A helix lined with leucine, isoleucine and methionine, and edged with charged side chains, poses a double problem: a binder must cover a long, narrow, greasy strip while accommodating the charges beside it. Such a site was the challenge on a DUF7662 domain-containing protein from Clostridia.

Target sequence: MDINAIVLELMSRIKVLEEKMKALEEKCDLRKTDKPSFPFDKISDKYRSLAEHLYEKWEKRITLSYGEIEAILGFQLPPTAYKIPRSYWANTLTHTYATSWLSVGYKAKVDIDTFTVTFDRSLL

The starting design, a helical minibinder of 67 residues: SLERAERMAEGGLRRLAAGLARASAWEAEYPPDDSLRIDLRQLMRELRATARDYRMVLREVRRRLAQ

Co-folded model of the target and the binder:
């Protein structure tokens, strides 16, 4: 066994892996800086504070209770959010209030047992 | 020389450990099916395999130096 030859081969392997690491880190950094401009023209004034909260936090996953959402908005959610929550939080642009999370880049999923909403950013 | 091989192997292990720590920190940022998380996990597997080979070589180098 030629130990010196093996160590030199392993050092070459490290160089390749460090280059791969740098390339992957650049992709990760680009995703962090690939934040779109705030879509102020697509969001109604009424729901803008929720959109601003999601945009400023920019975490991949943000979970808020109904109480927290109401505090951010400054008003209570309508009865339909409580009566038919899966329909209210549907990810469809036919709901003008849904632009407050969809236009920012999030999709909503409600937990009907806890009345919490998880906003998840699509990275694809 | 064996002394040089020992120093190079120790340095290589420090570099591999630093790479694993950085990759692990980034990996936690993504859900399991994200393409970046998949790529990071593959890189971590390669780093760990290389570190295993370095530790085996370092053990042999130290054994020979002790003779």
């Amino acid at each position: 066994m030629d130990i010196n030859a093996i160590v030199l081969e392993l050092m070459s392997r490290i160089k390749v892996l460090e280059e791969k690491m740098k390339a992957l880190e650049e992709k990760c950094d680009l995703r962090k800086t690939d934040k779109p401009s705030f879509p102020f023209d697509k969001i109604s004034d009424k729901y803008r504070s929720l959109a601003e909260h999601l945009y400023e936090k920019w975490e991949k996953r943000i979970t808020l209770s109904y109480g927290e959402i109401e505090a951010i908005l400054g008003f209570q959610l309508p009865p339909t959010a409580y009566k038919i929550p899966r329909s209210y939080w549907a990810n469809t642009l036919t709901h003008t209030y849904a632009t407050s999370w969809l236009s920012v880049g999030y999709k909503a999923k409600v937990d009907i047992d806890t009345f919490t909403v998880t906003f998840d950013r699509s990275l694809l | 020389s064996l002394e040089r091989a020992e120093r190079m192997a120790e340095g290589g292990l420090r570099r591999l450990a630093a790479g694993l720590a950085r990759a692990s920190a980034w990996e936690a940022e993504y859900p399991p099916d994200d393409s970046l998380r998949i790529d990071l996990r593959q890189l971590m597997r390669e780093l760990r395999a290389t570190a295993r080979d370095y530790r085996m070589v370092l053990r042999e180098v130290r054994r020979r130096l002790a003779q």

All structures and outcomes here were computed, and none was checked by experiment. Each candidate added mutations to the current lead, the best binder so far, and was compared with it.

## Candidate 1: positions 39 and 54

Asp39→Trp/Tyr54→Val left predicted affinity about the same. Tryptophan lay against target Leu24, as aspartate had. Valine kept target Leu10 but lost tyrosine's contacts with target Met11 and Ile14, including a hydrogen bond to the Met11 backbone, suggesting that this bond was dispensable.

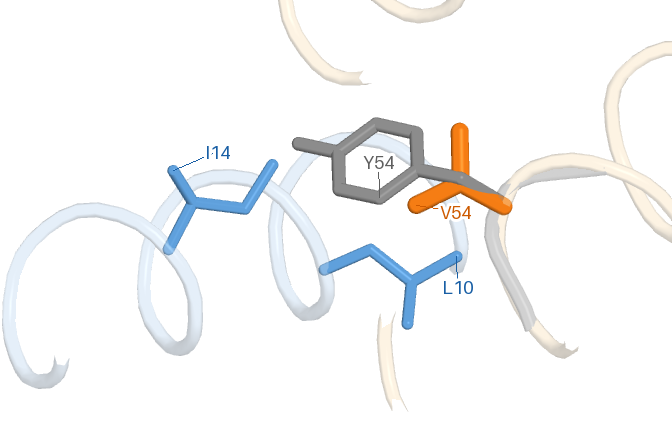
Tyr54→Val near target Leu10 and Ile14, with the old side chain gray, the new one orange and target residues blue. Here and below, any dashes link polar atoms that lie close in one sampled model; only those that persist from model to model count as bonds in the text.

## Candidate 2: positions 30 and 47

Tyr30→His/Leu47→Ala ranked lower. In the binder's loop, histidine still met target Cys28, but alanine in the second helix hardly reached target Leu17, which leucine had covered. Lost hydrophobic packing was a plausible cause, though the mutations were not separated.

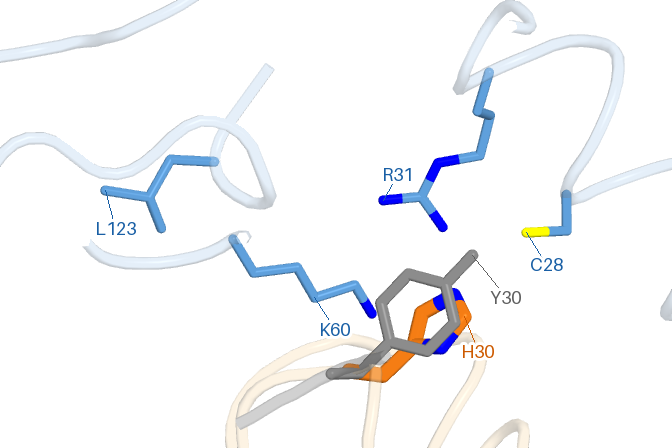
Tyr30→His with target Cys28, Arg31, Lys60 and Leu123.

## Candidate 3: positions 5 and 36

Ala5→Met/Leu36→Lys made a far poorer predicted binder. Methionine gained firmer contact with target Ile3 and Asn4. Binder Leu36 had rested against target Lys27, Cys28 and Arg31, and lysine brought a positive charge close to that arginine, so repulsion probably contributed.

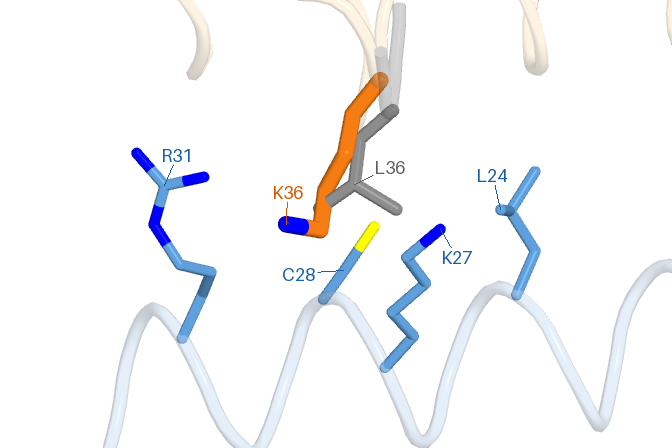
Leu36→Lys among target Leu24, Lys27, Cys28 and Arg31.

## Candidate 4: positions 1 and 34

With Ser1→Tyr/Asp34→Trp, predicted affinity fell sharply. Position 1 only grazed target Asn4 either way. In the loop, tryptophan reached target Cys28 and Leu124 but gave up aspartate's salt bridge to target Arg31, the likelier source of the loss.

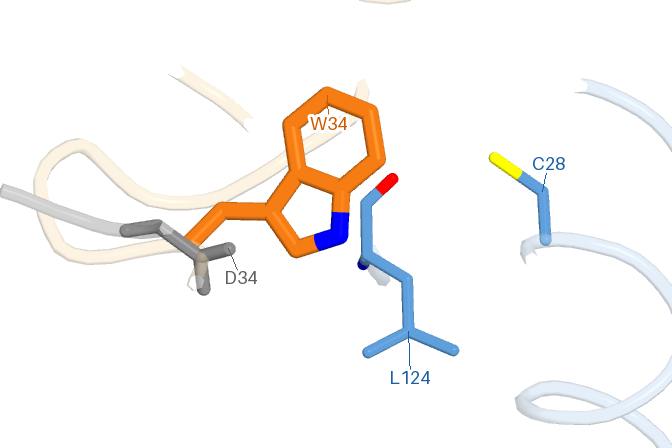
Asp34→Trp beside target Cys28 and Leu124.

## Candidate 5: positions 2 and 36

Leu2→Tyr/Leu36→Ile was predicted to diminish binding. Tyrosine settled against target Ile3, and isoleucine kept leucine's partners, so the local contacts did not explain the result. Elsewhere, binder Ala23, Trp26 and Leu43 each lost some packing, hinting at a shifted fit.

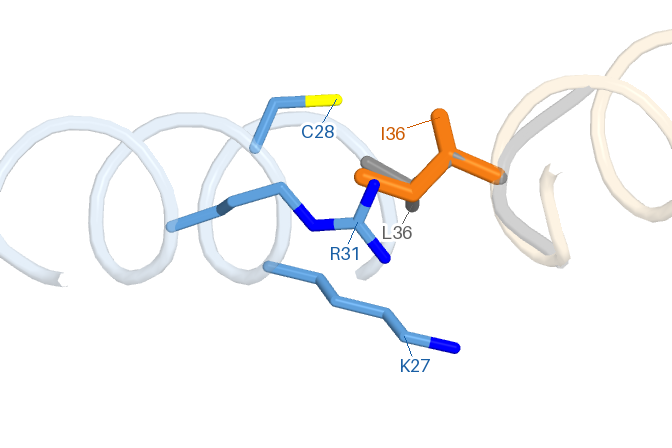
Leu36→Ile with target Lys27, Cys28 and Arg31.

## Candidate 6: positions 22 and 36

Arg22→Lys/Leu36→Pro ranked below the current lead. Lysine preserved the contact with target Met21 and the salt bridge to target Glu25. Proline retained only target Cys28, and binder Asp34 lost its bridge to target Arg31, suggesting a disturbance where the loop entered the second helix.

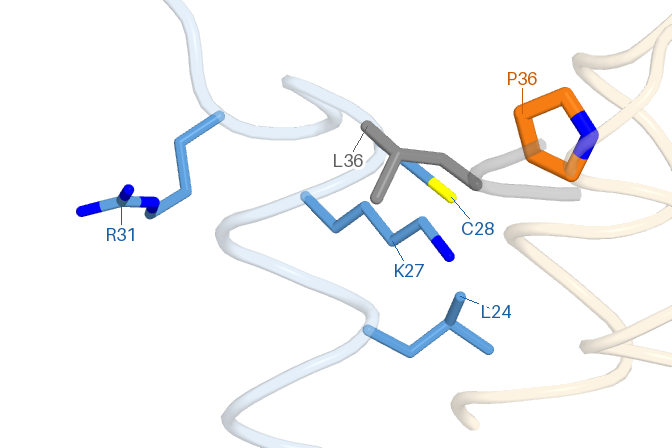
Leu36→Pro near target Leu24, Lys27, Cys28 and Arg31.

## Candidate 7: positions 36 and 43

Leu36→Val/Leu43→Val gave a poorer predicted binder. Binder Val36 touched only target Cys28. Binder Leu43 had spanned target Leu17, Lys20, Met21 and Leu24, of which valine reached just Met21. Valine is also hydrophobic but a carbon shorter, so reach may have mattered.

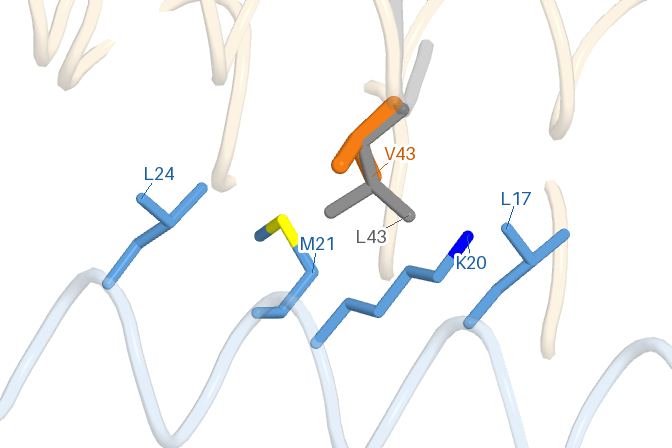
Leu43→Val opposite target Leu17, Lys20, Met21 and Leu24.

## Candidate 8: positions 8 and 46

Met8→Asn/Glu46→Pro ranked about level with the current lead. Position 8 traded target Val7 and Leu8 for target Met11. Proline stayed against target Leu17 without glutamate's salt bridge to target Lys20. Neither that loss nor proline's tendency to disrupt helices brought an evident net cost.

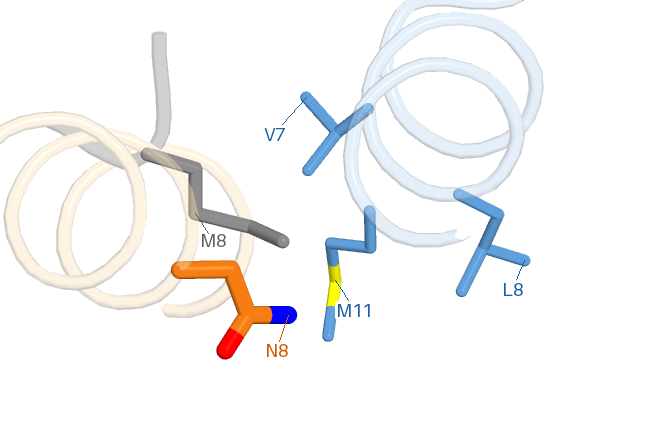
Met8→Asn with target Val7, Leu8 and Met11.

## Candidate 9: positions 36 and 39

After Leu36→Tyr/Asp39→Pro, predicted affinity fell. Both positions kept their partners, but binder Ala23 lost target Met21 and binder Leu43 lost target Leu24. A bulky ring or a proline within the helix could have unsettled that packing.

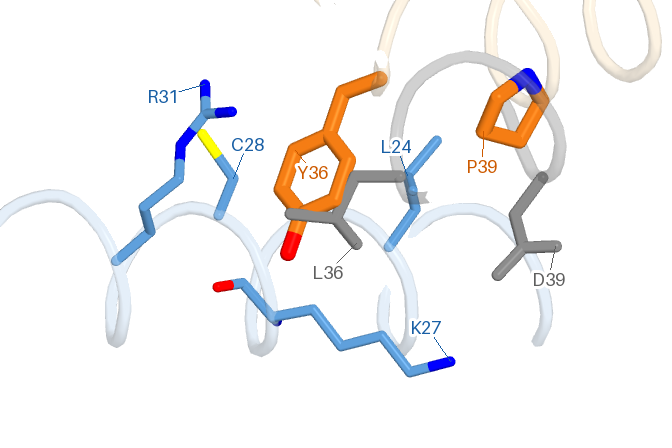
Leu36→Tyr/Asp39→Pro alongside target Leu24, Lys27, Cys28 and Arg31.

## Candidate 10: positions 47 and 53

Leu47→Met/Asp53→Tyr made little difference to predicted binding. Methionine, unlike the earlier alanine, was long enough to cover target Leu17. Tyrosine kept target Leu10 but dropped aspartate's salt bridge to target Arg13, which therefore seemed inessential.

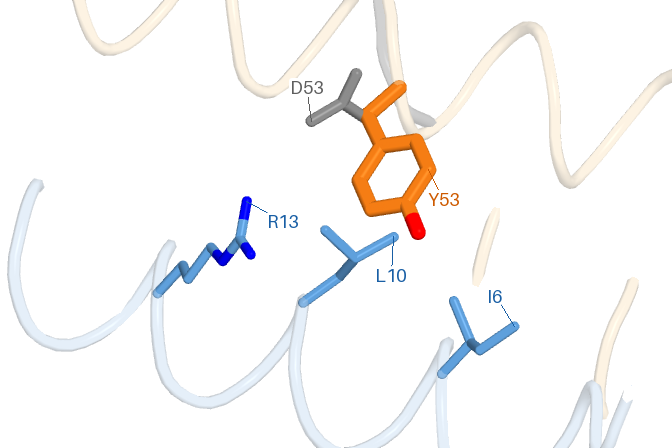
Asp53→Tyr near target Ile6, Leu10 and Arg13.

## Candidate 11: positions 30 and 53

Tyr30→Pro/Asp53→Ser was a poorer predicted binder. Proline lost tyrosine's hold on target Cys28, and the bridge from binder Asp34 to target Arg31 disappeared. Serine gave up the bridge to target Arg13, but candidate 10 had tolerated that, making the loop the stronger suspect.

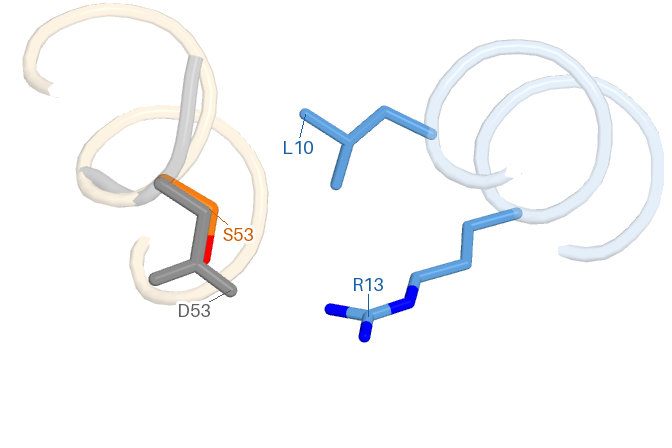
Asp53→Ser beside target Leu10 and Arg13.

## Candidate 12: positions 34 and 50

Asp34→Ile/Thr50→Ala lowered predicted affinity. Isoleucine touched target Leu93 instead of pairing with target Arg31, and alanine only brushed target Arg13, where threonine had rested. Binder Asp33 took over the bridge to target Arg31, apparently without making up for these changes.

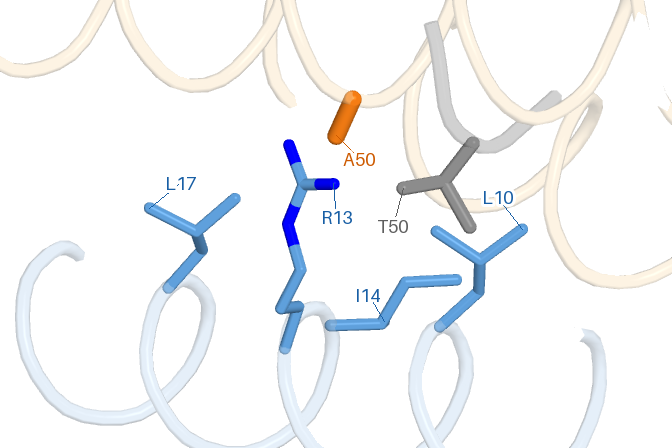
Thr50→Ala with target Leu10, Arg13, Ile14 and Leu17.

## Candidate 13: positions 39 and 46

With Asp39→Glu/Glu46→Met, predicted affinity held steady. The longer acid at 39 formed a salt bridge to target Lys27, while methionine kept target Leu17 and lost the bridge to target Lys20. The effects may have cancelled, or both may have been small.

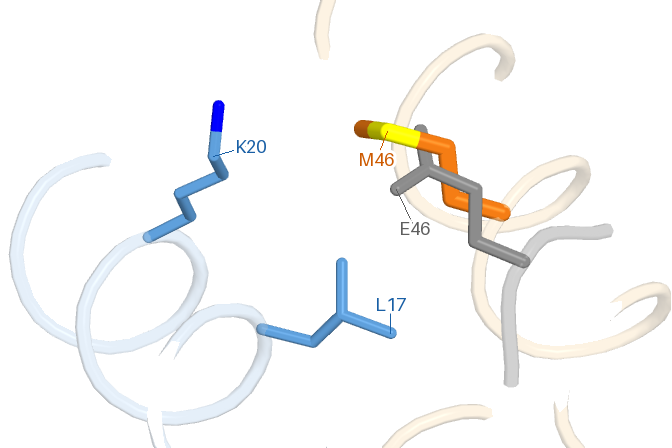
Glu46→Met near target Leu17 and Lys20.

## Candidate 14: positions 46 and 64

Glu46→Asp/Arg64→Lys ranked about the same, so the starting design remained the current lead. Lysine met target Ile3 as arginine had. The shorter aspartate kept target Leu17 but no longer paired with target Lys20, again suggesting that this bridge added little.

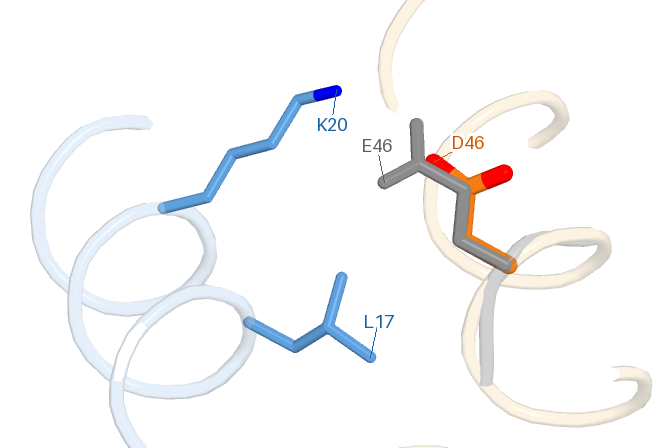
Glu46→Asp beside target Leu17 and Lys20.

## Candidate 15: positions 26 and 40

Trp26→Tyr/Leu40→Phe was predicted to boost binding and became the current lead. Tryptophan had lain against target Cys28, Asp29 and Lys32; tyrosine kept Cys28 and both touched and hydrogen-bonded to target Glu25. Phenylalanine retained leucine's contact with target Leu24 and extended to target Cys28. The rings may have enclosed this stretch more snugly, though neither could be credited alone.

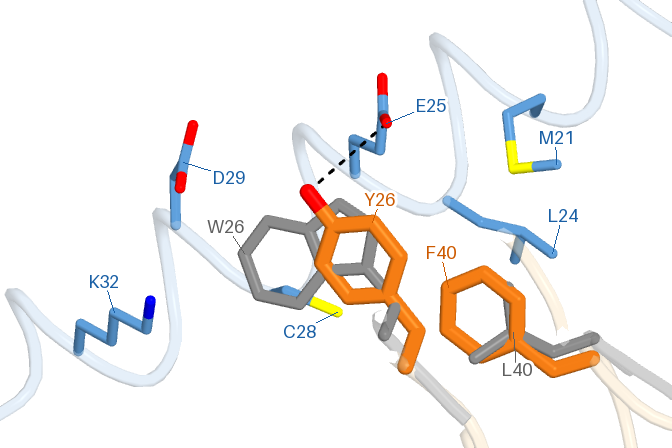
Trp26→Tyr/Leu40→Phe with target Met21, Leu24, Glu25, Cys28, Asp29 and Lys32.

## Candidate 16: positions 23 and 43

Ala23→Leu/Leu43→Gln ranked lower than the new lead. Position 23 still met target Met21. Glutamine hydrogen-bonded to the backbone of target Leu17 but surrendered leucine's packing there and on target Met21, while binder Phe40 lost target Cys28. A polar amide probably suited this greasy patch poorly.

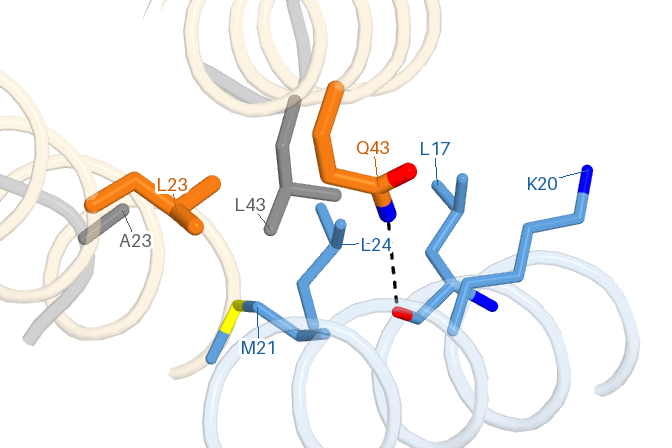
Ala23→Leu/Leu43→Gln around target Leu17, Lys20, Met21 and Leu24.

## Candidate 17: positions 28 and 36

Ala28→Asp/Leu36→Tyr was predicted to diminish binding greatly. Binder position 28 had no lasting target contact before or after, and tyrosine kept target Lys27, Cys28 and Arg31. The contacts left so large a drop unexplained.

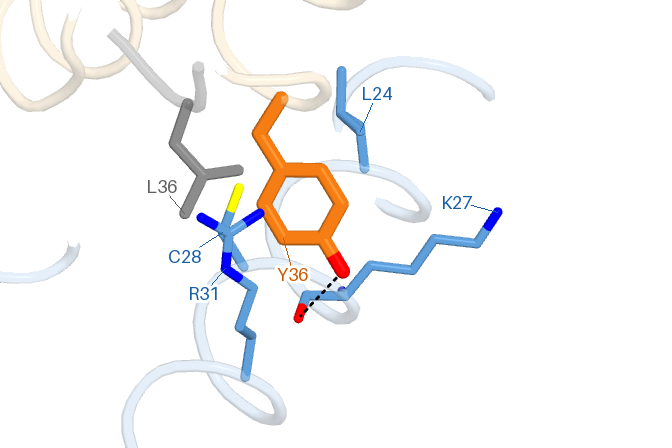
Leu36→Tyr among target Leu24, Lys27, Cys28 and Arg31.

## Candidate 18: positions 9 and 54

With Ala9→Leu/Tyr54→Leu, predicted affinity rose, and both mutations were kept. Binder Leu9 reached target Val7, where alanine had made no consistent contact. Binder Leu54 shed the hydrogen bond to target Met11 but, unlike the earlier valine, held target Ile14 as well as Leu10. A closer aliphatic fit from either or both could explain the gain.

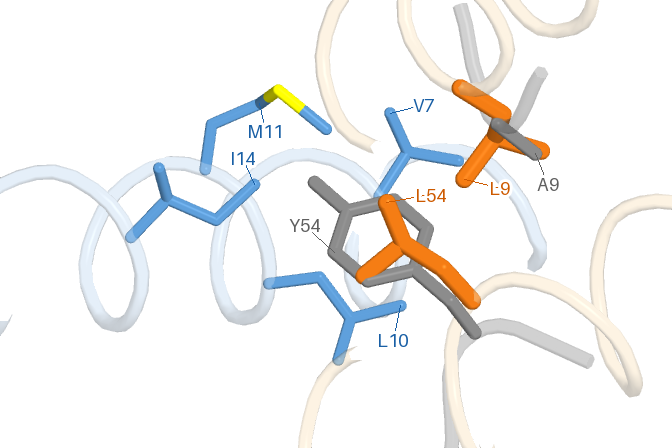
Ala9→Leu/Tyr54→Leu with target Val7, Leu10, Met11 and Ile14.

## What the predictions favored

The best design overall was candidate 18, a better predicted binder than the start, carrying Ala9→Leu/Trp26→Tyr/Leu40→Phe/Tyr54→Leu.

Final sequence: SLERAERMLEGGLRRLAAGLARASAYEAEYPPDDSLRIDFRQLMRELRATARDLRMVLREVRRRLAQ

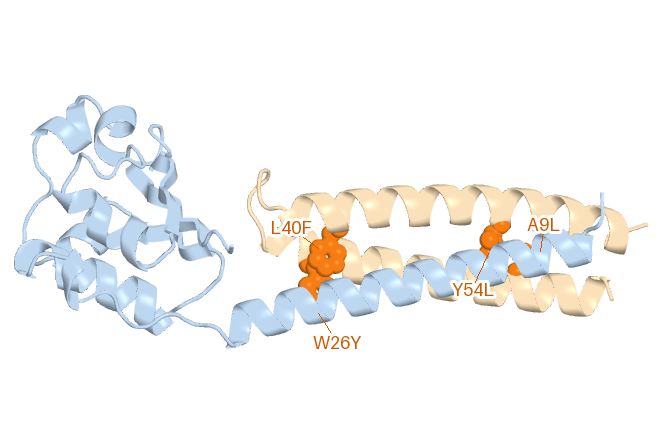
The final complex, with the target pale blue, the binder pale orange and side chains that differ from the start as orange spheres.

The predictions favored continuous hydrophobic cover by side chains of sufficient reach: binder Leu9 on target Val7, binder Leu54 on target Leu10 and Ile14, binder Leu43 on target Leu17 and Met21, and leucine or methionine at binder position 47. Around target Leu24, Glu25 and Cys28, they favored the binder's aromatic pair, Tyr26 and Phe40.

Near the binder's loop, they favored keeping Tyr30, an aspartate at 34 to pair with target Arg31, and especially Leu36, since every candidate that replaced it ranked lower. Salt bridges from binder positions 46 and 53 appeared optional, while those from 15 and 22 were never removed.

Because mutations came in pairs, these preferences remained inferences. The binder changes to avoid, on this evidence, were a positive charge at 36, a hydrophobic residue at 34, proline in or just after the loop, a shorter or polar side chain at 43, and truncation to alanine at 47 or 50.